# Fitting a helical minibinder to a fibroblast growth factor

This site on a fibroblast growth factor poses a mixed chemical problem. One part is a helix rich in leucine and tryptophan. Another is a surface of strands and loops, where hydrophobic side chains lie among charges and exposed backbone. A 94-residue helical minibinder has to suit both.

Target sequence: MGRRGAAGPCSLWLCLALSLLAGSAHGDPAALPGSNHLGATSRHPRSYNHLEGDVRWRRLYASTHFFLCIDSSGKVQGTRWKESPNSILEIRSVRVGVVAIKSVHTGFYLAMNKKGKVYGSKEYNPNCKFKERIEENGYNTYASLRWRPGNRPMFLALNAKGRPRPGDKTRRQHLSAHFLPMLVS

Starting binder: SPQEARDIREFLRIVREMSPEQGRAFRRMFRVLLREMQEAAAAGETNFDEVFQEVAATPPFQAFRDAMGKIDPKDFITMRRVFRMMFEEMRAEQ

Modelled complex:
Amino acid sequence: MGRRGAAGPCSLWLCLALSLLAGSAHGDPAALPGSNHLGATSRHPRSYNHLEGDVRWRRLYASTHFFLCIDSSGKVQGTRWKESPNSILEIRSVRVGVVAIKSVHTGFYLAMNKKGKVYGSKEYNPNCKFKERIEENGYNTYASLRWRPGNRPMFLALNAKGRPRPGDKTRRQHLSAHFLPMLVS
Amino acid sequence: SPQEARDIREFLRIVREMSPEQGRAFRRMFRVLLREMQEAAAAGETNFDEVFQEVAATPPFQAFRDAMGKIDPKDFITMRRVFRMMFEEMRAEQ
């Protein structure tokens, strides 16, 4: 359909942008997107290339109310202990949407094998790569990058007892596969 | 529509109830989100969920999530609906 006239109507997004960003104008002179008329800028992943190698320290809190941890034997499990040293994870961006997850305290990488077993690996390898996605409820899911049997993703999940679910028994919508990355306090 | 109006009102309530620290983190994230949605709409992208995944990977979004803590899932869903409405409007303006 045709566009509105040159009057630049107060569209929903523009009204919300002006309304919600007004308080930042005195400290931030370029507040609104699209106010720059330097020509059309095609979308380019450049703005995200700097995310490769980004490192975050987080605890991963499952919707089943456990913190993901990898113990000194390399066993992956959940704990209810909010301040467990074994639940401090280094989440490193390998590329946009792909992460590696390592227990800071024990040095093990989170990994998943072809059969969907979640385990700790002393060495970084392709089984340690996960697709990180935000779900509609604001939690993240972590799917094996490498293994997708039957073209169905396998997710990191902690069941109601805090044990890892086998990856072949997981689905994206299972709350057991939903994790909130929380700051380490 | 009446449902959209309710979602927008609830969204504005969620933002109004943010602490000053949460509000600053929200505004930084929101600027990135607006830019990415506009660029995606101009490039002919139709899939809001994929655009949102790219925004969610950014440091401003991560800082916003950190500032909000354990956000009520219903509030997050409401915010996401409003963002989708904004994206669809941007697409229609292309």

Every structure and outcome here comes from a model's prediction, not from an experiment. Each candidate edits the binder and is compared with the working design, the best so far. Edits carry forward only where stated.

## The target's central strand and its surroundings

Problem: What do Q53I in helix 3 and E93Q in helix 5 do together?

Solution: Predicted affinity is far lower. Binder Gln53 hydrogen-bonds to the backbone of target Ile134, which an isoleucine side chain cannot do, and binder Glu50 also loses its salt bridge to target Arg133. Gln93 drops a backbone bond to target Arg3 but keeps those to Ser11 and Trp13, so Q53I is the likelier cause.

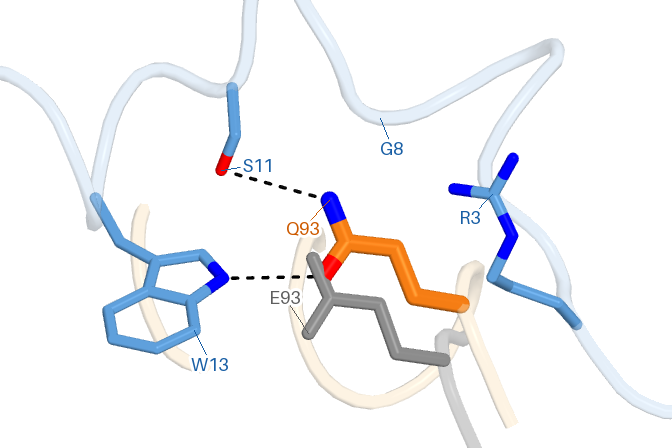
E93Q near target Arg3, Ser11 and Trp13, with the old side chain gray, the new one orange and target residues blue. These views use one predicted model apiece and draw its polar contacts as dashes; the text goes by what most predictions agree on, which may be fewer bonds.

Problem: How does the binder fare with F61K in helix 4 and Q94Y at its tail?

Solution: The pair is expected to reduce affinity greatly. Binder Phe61 originally rests on target Ile134, while Gln94 makes a backbone hydrogen bond to target Arg3. The candidate cannot be placed reliably, so the cost of burying a lysine is only a possible explanation.

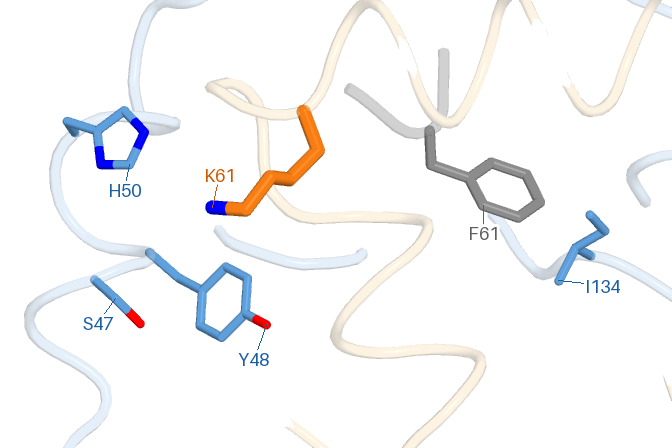
F61K laid onto the earlier design's pose, near target Tyr48, His50 and Ile134.

Problem: What follows from F30M in helix 2 with R65Y in helix 4?

Solution: Predicted affinity is lower. Binder Phe30 covers target Leu20 and Leu21, whereas methionine only grazes Leu20. Tyr65 preserves arginine's bond to the target's Gly138 backbone but loses the one to Asn140. Either loss could matter.

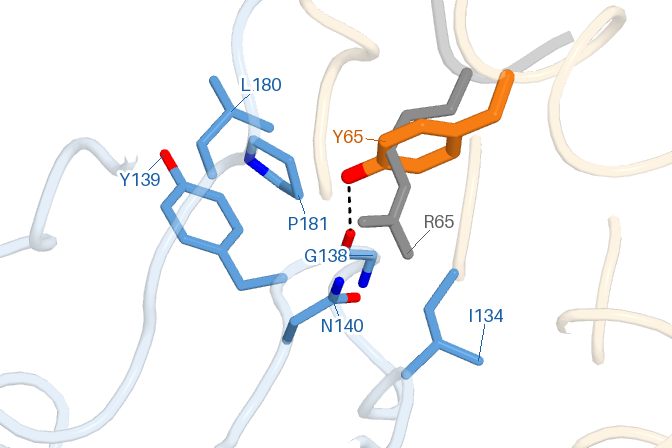
R65Y among target Ile134, Gly138, Asn140 and Pro181.

Problem: What if Q53M accompanies D66F in helix 4?

Solution: This candidate has far lower predicted affinity, and its placement is uncertain. Methionine cannot reproduce Gln53's bond to the target backbone, nor phenylalanine Asp66's salt bridge to target Arg58, which suggests a cost from abandoning polar partners.

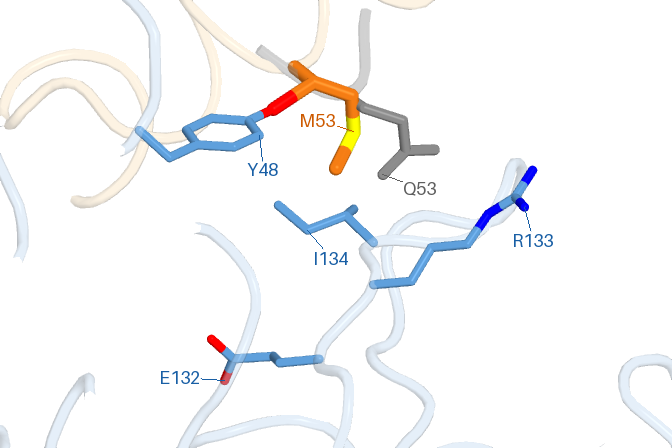
Q53M beside target Glu132, Arg133 and Ile134.

Problem: What does F76T in helix 5 do alone?

Solution: It is expected to reduce affinity. The binder's phenylalanine spreads across target Ile134, Glu136, Asn137 and Gly138. Threonine touches Gly138 and hydrogen-bonds to the Asn137 backbone, apparently too little to replace the ring's broad coverage.

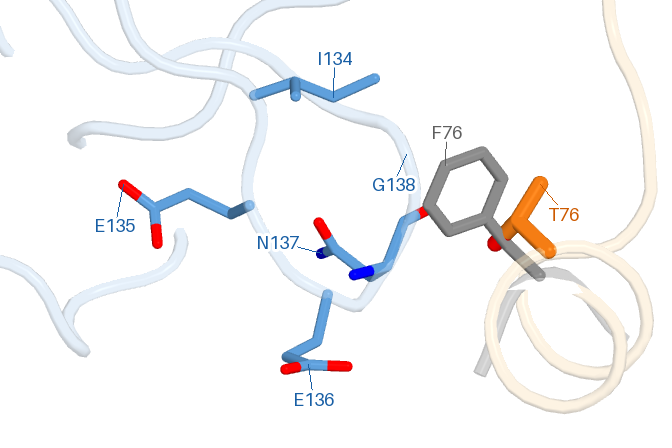
F76T against the target segment from Ile134 to Gly138.

Problem: How do the neighbouring edits R65L and D66W fare?

Solution: Predicted affinity is much lower. Binder Leu65 lacks arginine's bonds to target Gly138 and Asn140 and scarcely reaches Ile134. Trp66 still meets target Leu183 but gives up the Arg58 salt bridge. Hydrophobic bulk seems a poor substitute for this polar network.

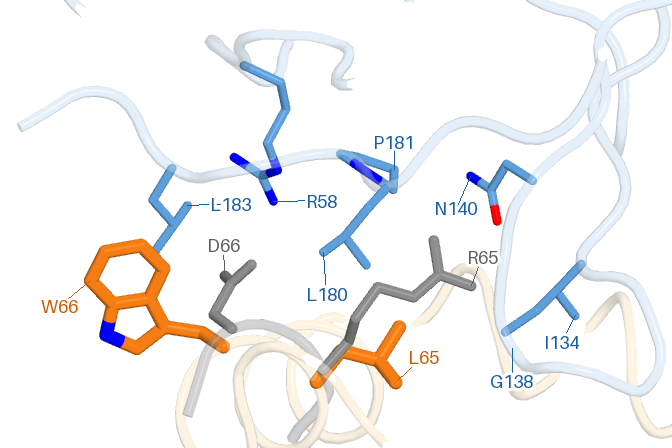
R65L and D66W with target Arg58, Ile134, Gly138, Asn140 and Leu183.

## The polar rim

Problem: What happens when E93A shortens a side chain in helix 5?

Solution: Predicted affinity is about the same. Binder Glu93 hydrogen-bonds to target Arg3, Ser11 and Trp13, while alanine holds no lasting contact. Such bonds may gain little over bonds to water.

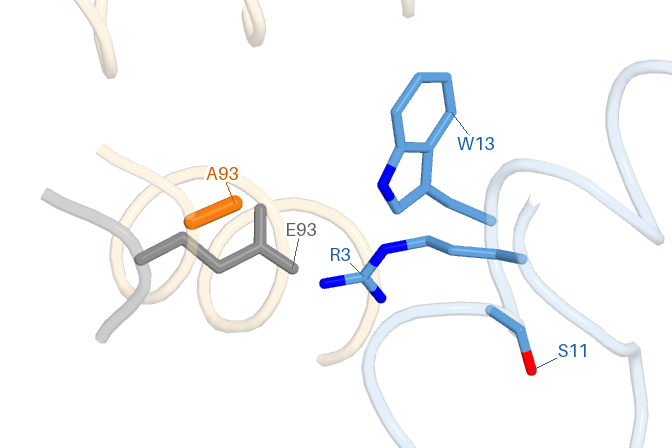
E93A near target Arg3, Ser11 and Trp13.

Problem: And what of E36S in helix 2?

Solution: Little change in affinity is expected. Serine gives up binder Glu36's salt bridge to target Arg43 and its hydrogen bond and packing with Tyr48. A convincing-looking charge pair can thus be dispensable.

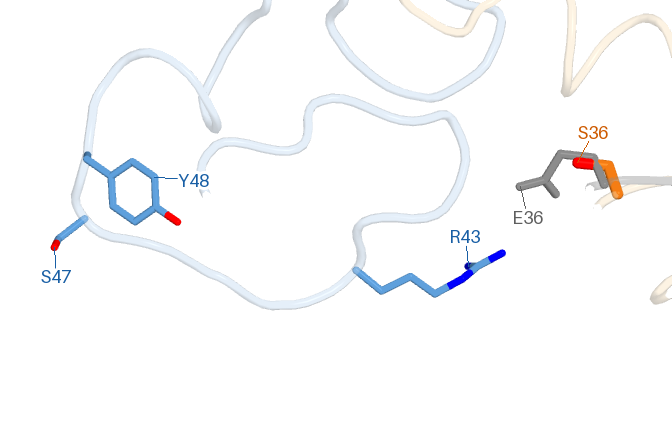
E36S beside target Arg43, Ser47 and Tyr48.

Problem: What comes of E54R in helix 3 with Q62H in helix 4?

Solution: Predicted affinity is higher, and both edits enter the working design. Binder Arg54 stays against target Tyr48 but loses glutamate's salt bridge to Arg43. His62 lies against target Arg56, as glutamine does. These contacts neither explain the gain nor single out an edit.

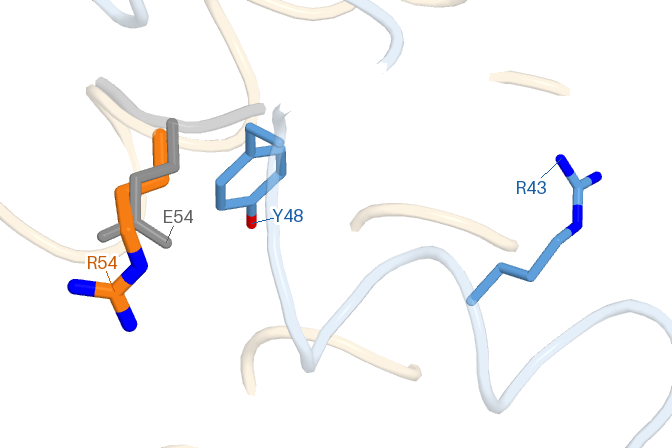
E54R with target Arg43 and Tyr48.

## The patch around target Ile134 and Glu136

Problem: How does E4D in helix 1 combine with R80L in helix 5?

Solution: Together they are expected to enhance affinity, and both carry forward. Binder position 4 has no stable target contact either way. Leu80 keeps touching target Glu136 but loses arginine's bond to the Glu135 backbone. Meanwhile, binder Asp49 escapes the like charge of target Glu136 and replaces binder Glu50 as the partner of target Arg133. That rearrangement may help, though neither edit is tested alone.

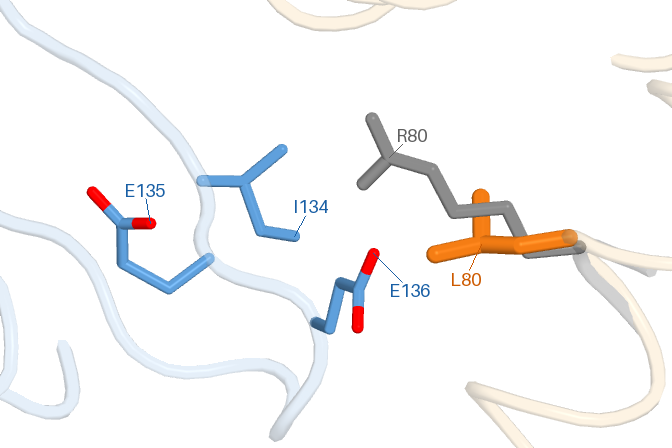
R80L beside target Ile134, Glu135 and Glu136.

Problem: What results from F52M in helix 3 with D66W?

Solution: Predicted affinity is far lower, and no dependable binding arrangement emerges. The edits replace a ring that meets target Ile134 and the carboxylate paired with target Arg58. Every candidate that replaces binder Asp66 fares badly, although always with another edit present.

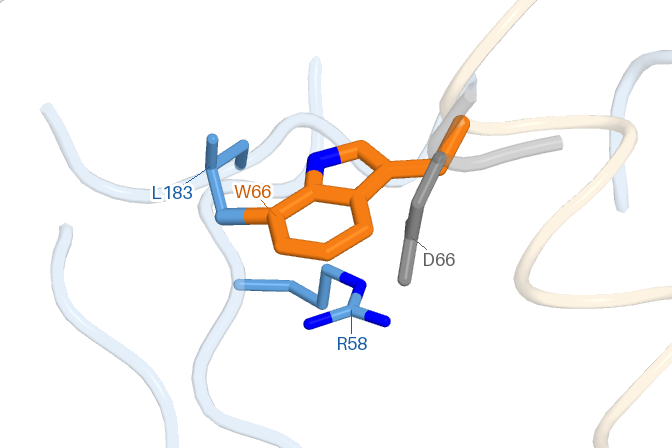
D66W near target Arg58 and Leu183.

Problem: What is the effect of F61M in helix 4?

Solution: The edit is expected to enhance affinity and joins the working design. Methionine keeps phenylalanine's contact with target Ile134, and binder Ala56 regains its own contact there. A flexible side chain that, unlike lysine, is uncharged may let the helices settle more snugly.

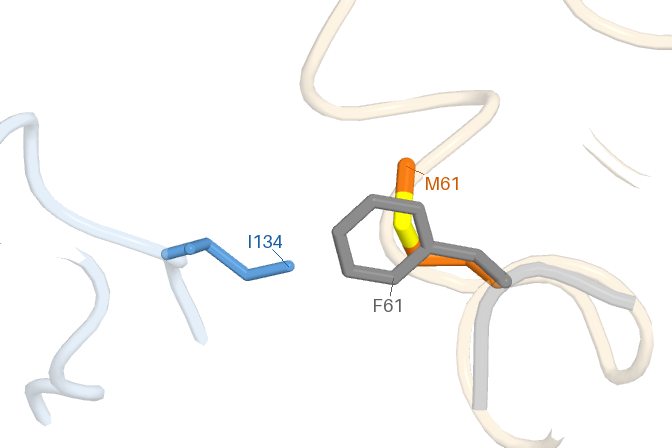
F61M against target Ile134.

## The target helix and the neighbouring strands

Problem: What does the larger side chain of V15F do in helix 1?

Solution: Predicted affinity hardly moves. Valine and phenylalanine both meet target Leu20. The binder gains packing elsewhere along the target helix, perhaps offset by binder Glu89 losing its bond to the backbone of target Leu12.

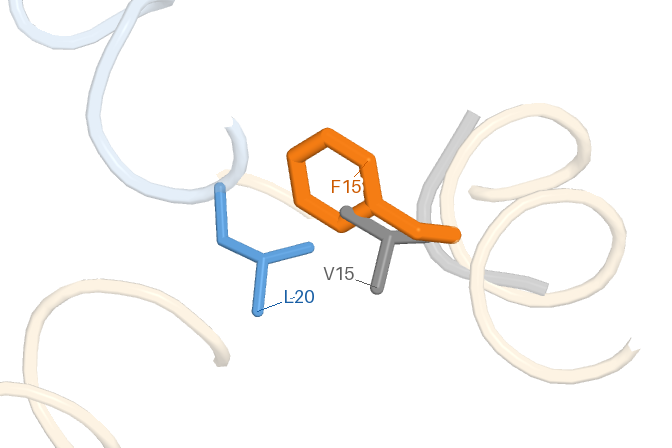
V15F against target Leu20.

Problem: How about R54V in helix 3 with E89M in helix 5?

Solution: Affinity is expected to stay similar, although the pose shifts. Binder Arg54 now rests on target Val96, which valine only brushes. Met89 loses glutamate's backbone bonds to target Leu12 and Trp13 but still lies against those residues. Neither charge appears essential.

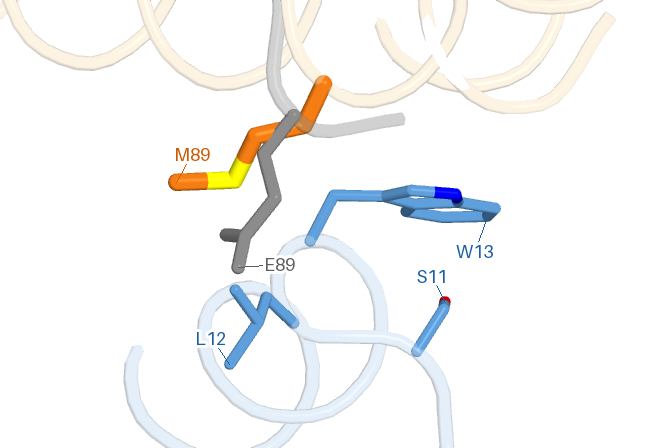
E89M near target Ser11, Leu12 and Trp13.

Problem: What does R65I in helix 4 do by itself?

Solution: Predicted affinity is lower. Isoleucine keeps the contact with target Ile134 but cannot hydrogen-bond to Gly138 or Asn140. Tyrosine and leucine here also lose some or all of that bonding, so arginine's long reach and polar tip probably matter.

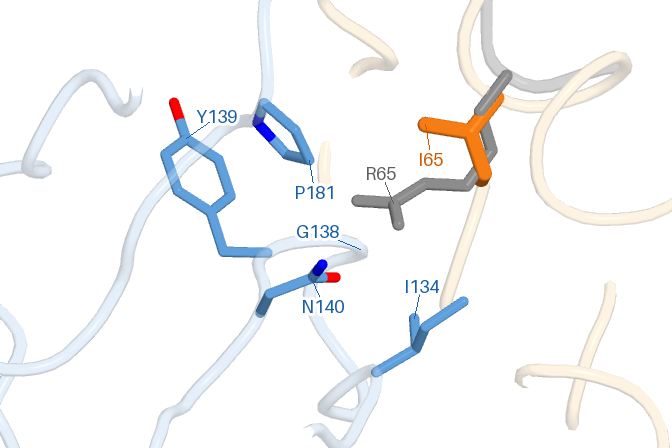
R65I among target Ile134, Gly138 and Asn140.

Problem: What if V15F comes with P60Q in helix 4?

Solution: The pair leaves predicted affinity essentially unchanged. Binder position 15 again keeps its contact with target Leu20, and neither proline nor glutamine at 60 engages the target consistently.

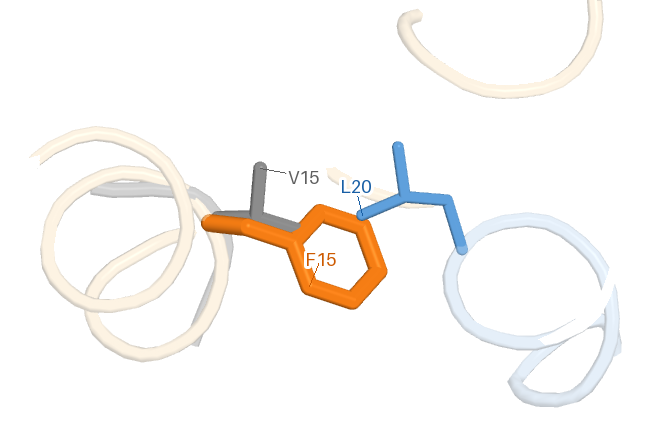
V15F beside target Leu20.

Problem: How do the aromatic edits M85Y and E89F fare in helix 5?

Solution: Predicted affinity stays about level. Binder Met85 only skims target Leu12, while tyrosine reaches Trp13. Phe89 meets target Cys10 and Trp13 without glutamate's hydrogen bonds. Binder Gln38 and Met90 lose touch with that tryptophan, so the rings seem merely to redistribute packing.

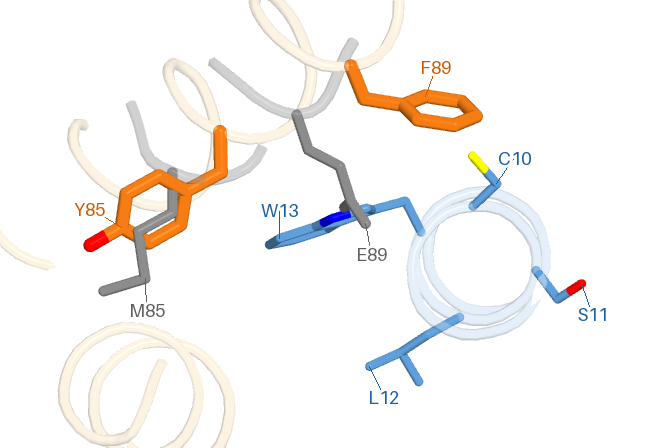
M85Y and E89F with target Cys10, Ser11, Leu12 and Trp13.

Problem: What follows from F26V in helix 2 with P59L in helix 4?

Solution: They are expected to reduce affinity sharply. In the working design, Phe26 leans on target Leu20 and Pro59 lightly touches target Asp54. The candidate has no trustworthy pose, so lost aromatic packing and an altered start to helix 4 remain conjectures.

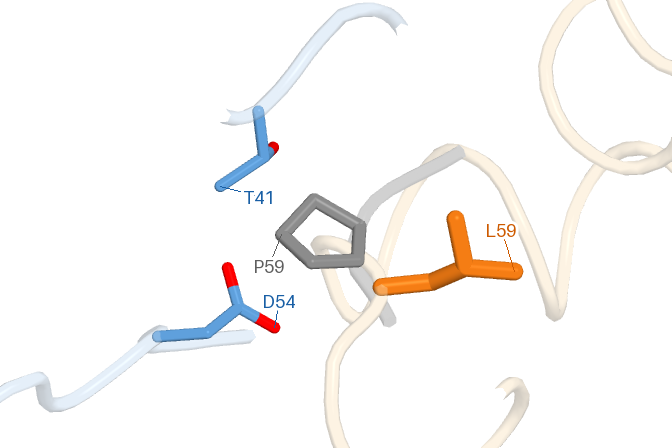
P59L laid onto the earlier design's pose, near target Thr41 and Asp54.

## The whole interface

The best design overall carries E4D, E54R, F61M, Q62H and R80L. Its predicted affinity is far higher than the starting binder's, and its interface is modelled with confidence.

Final binder: SPQDARDIREFLRIVREMSPEQGRAFRRMFRVLLREMQEAAAAGETNFDEVFQRVAATPPMHAFRDAMGKIDPKDFITMLRVFRMMFEEMRAEQ

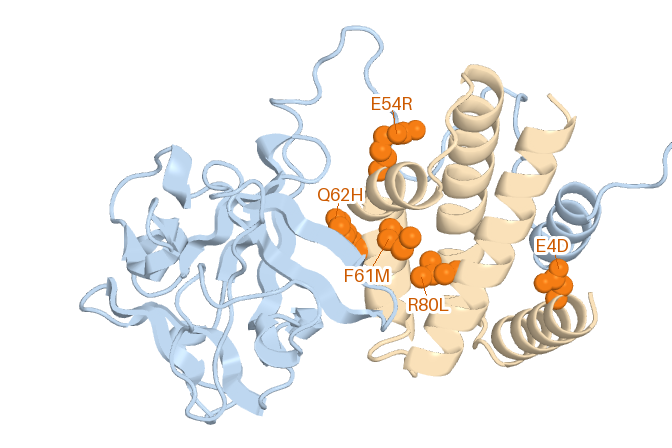
The final complex, with the target pale blue, the binder pale orange and side chains that differ from the start as orange spheres.

On the target's strands and loops, the predictions favor hydrophobic packing framed by specific polar contacts. Binder Met61 fits against target Ile134, and the broad ring of binder Phe76 covers the adjoining turn. Binder Arg65 bonds to target Gly138 and Asn140. Paired edits also support keeping binder Gln53 for the target backbone and Asp66 for target Arg58. The binder's Arg54 with His62, and Asp4 with Leu80, are favored as pairs, with individual shares unknown.

Along the target helix, the predictions favor keeping binder Phe26 and Phe30 over the leucines, again on paired evidence. Extra aromatic bulk at binder positions 15, 85 and 89 brings no clear gain, and positions 36 and 93 tolerate small side chains. The changes to avoid are trading the ring at 76 for a small polar group, replacing the polar side chains at 53, 65 and 66 with hydrophobic ones and, probably, placing a charge at 61.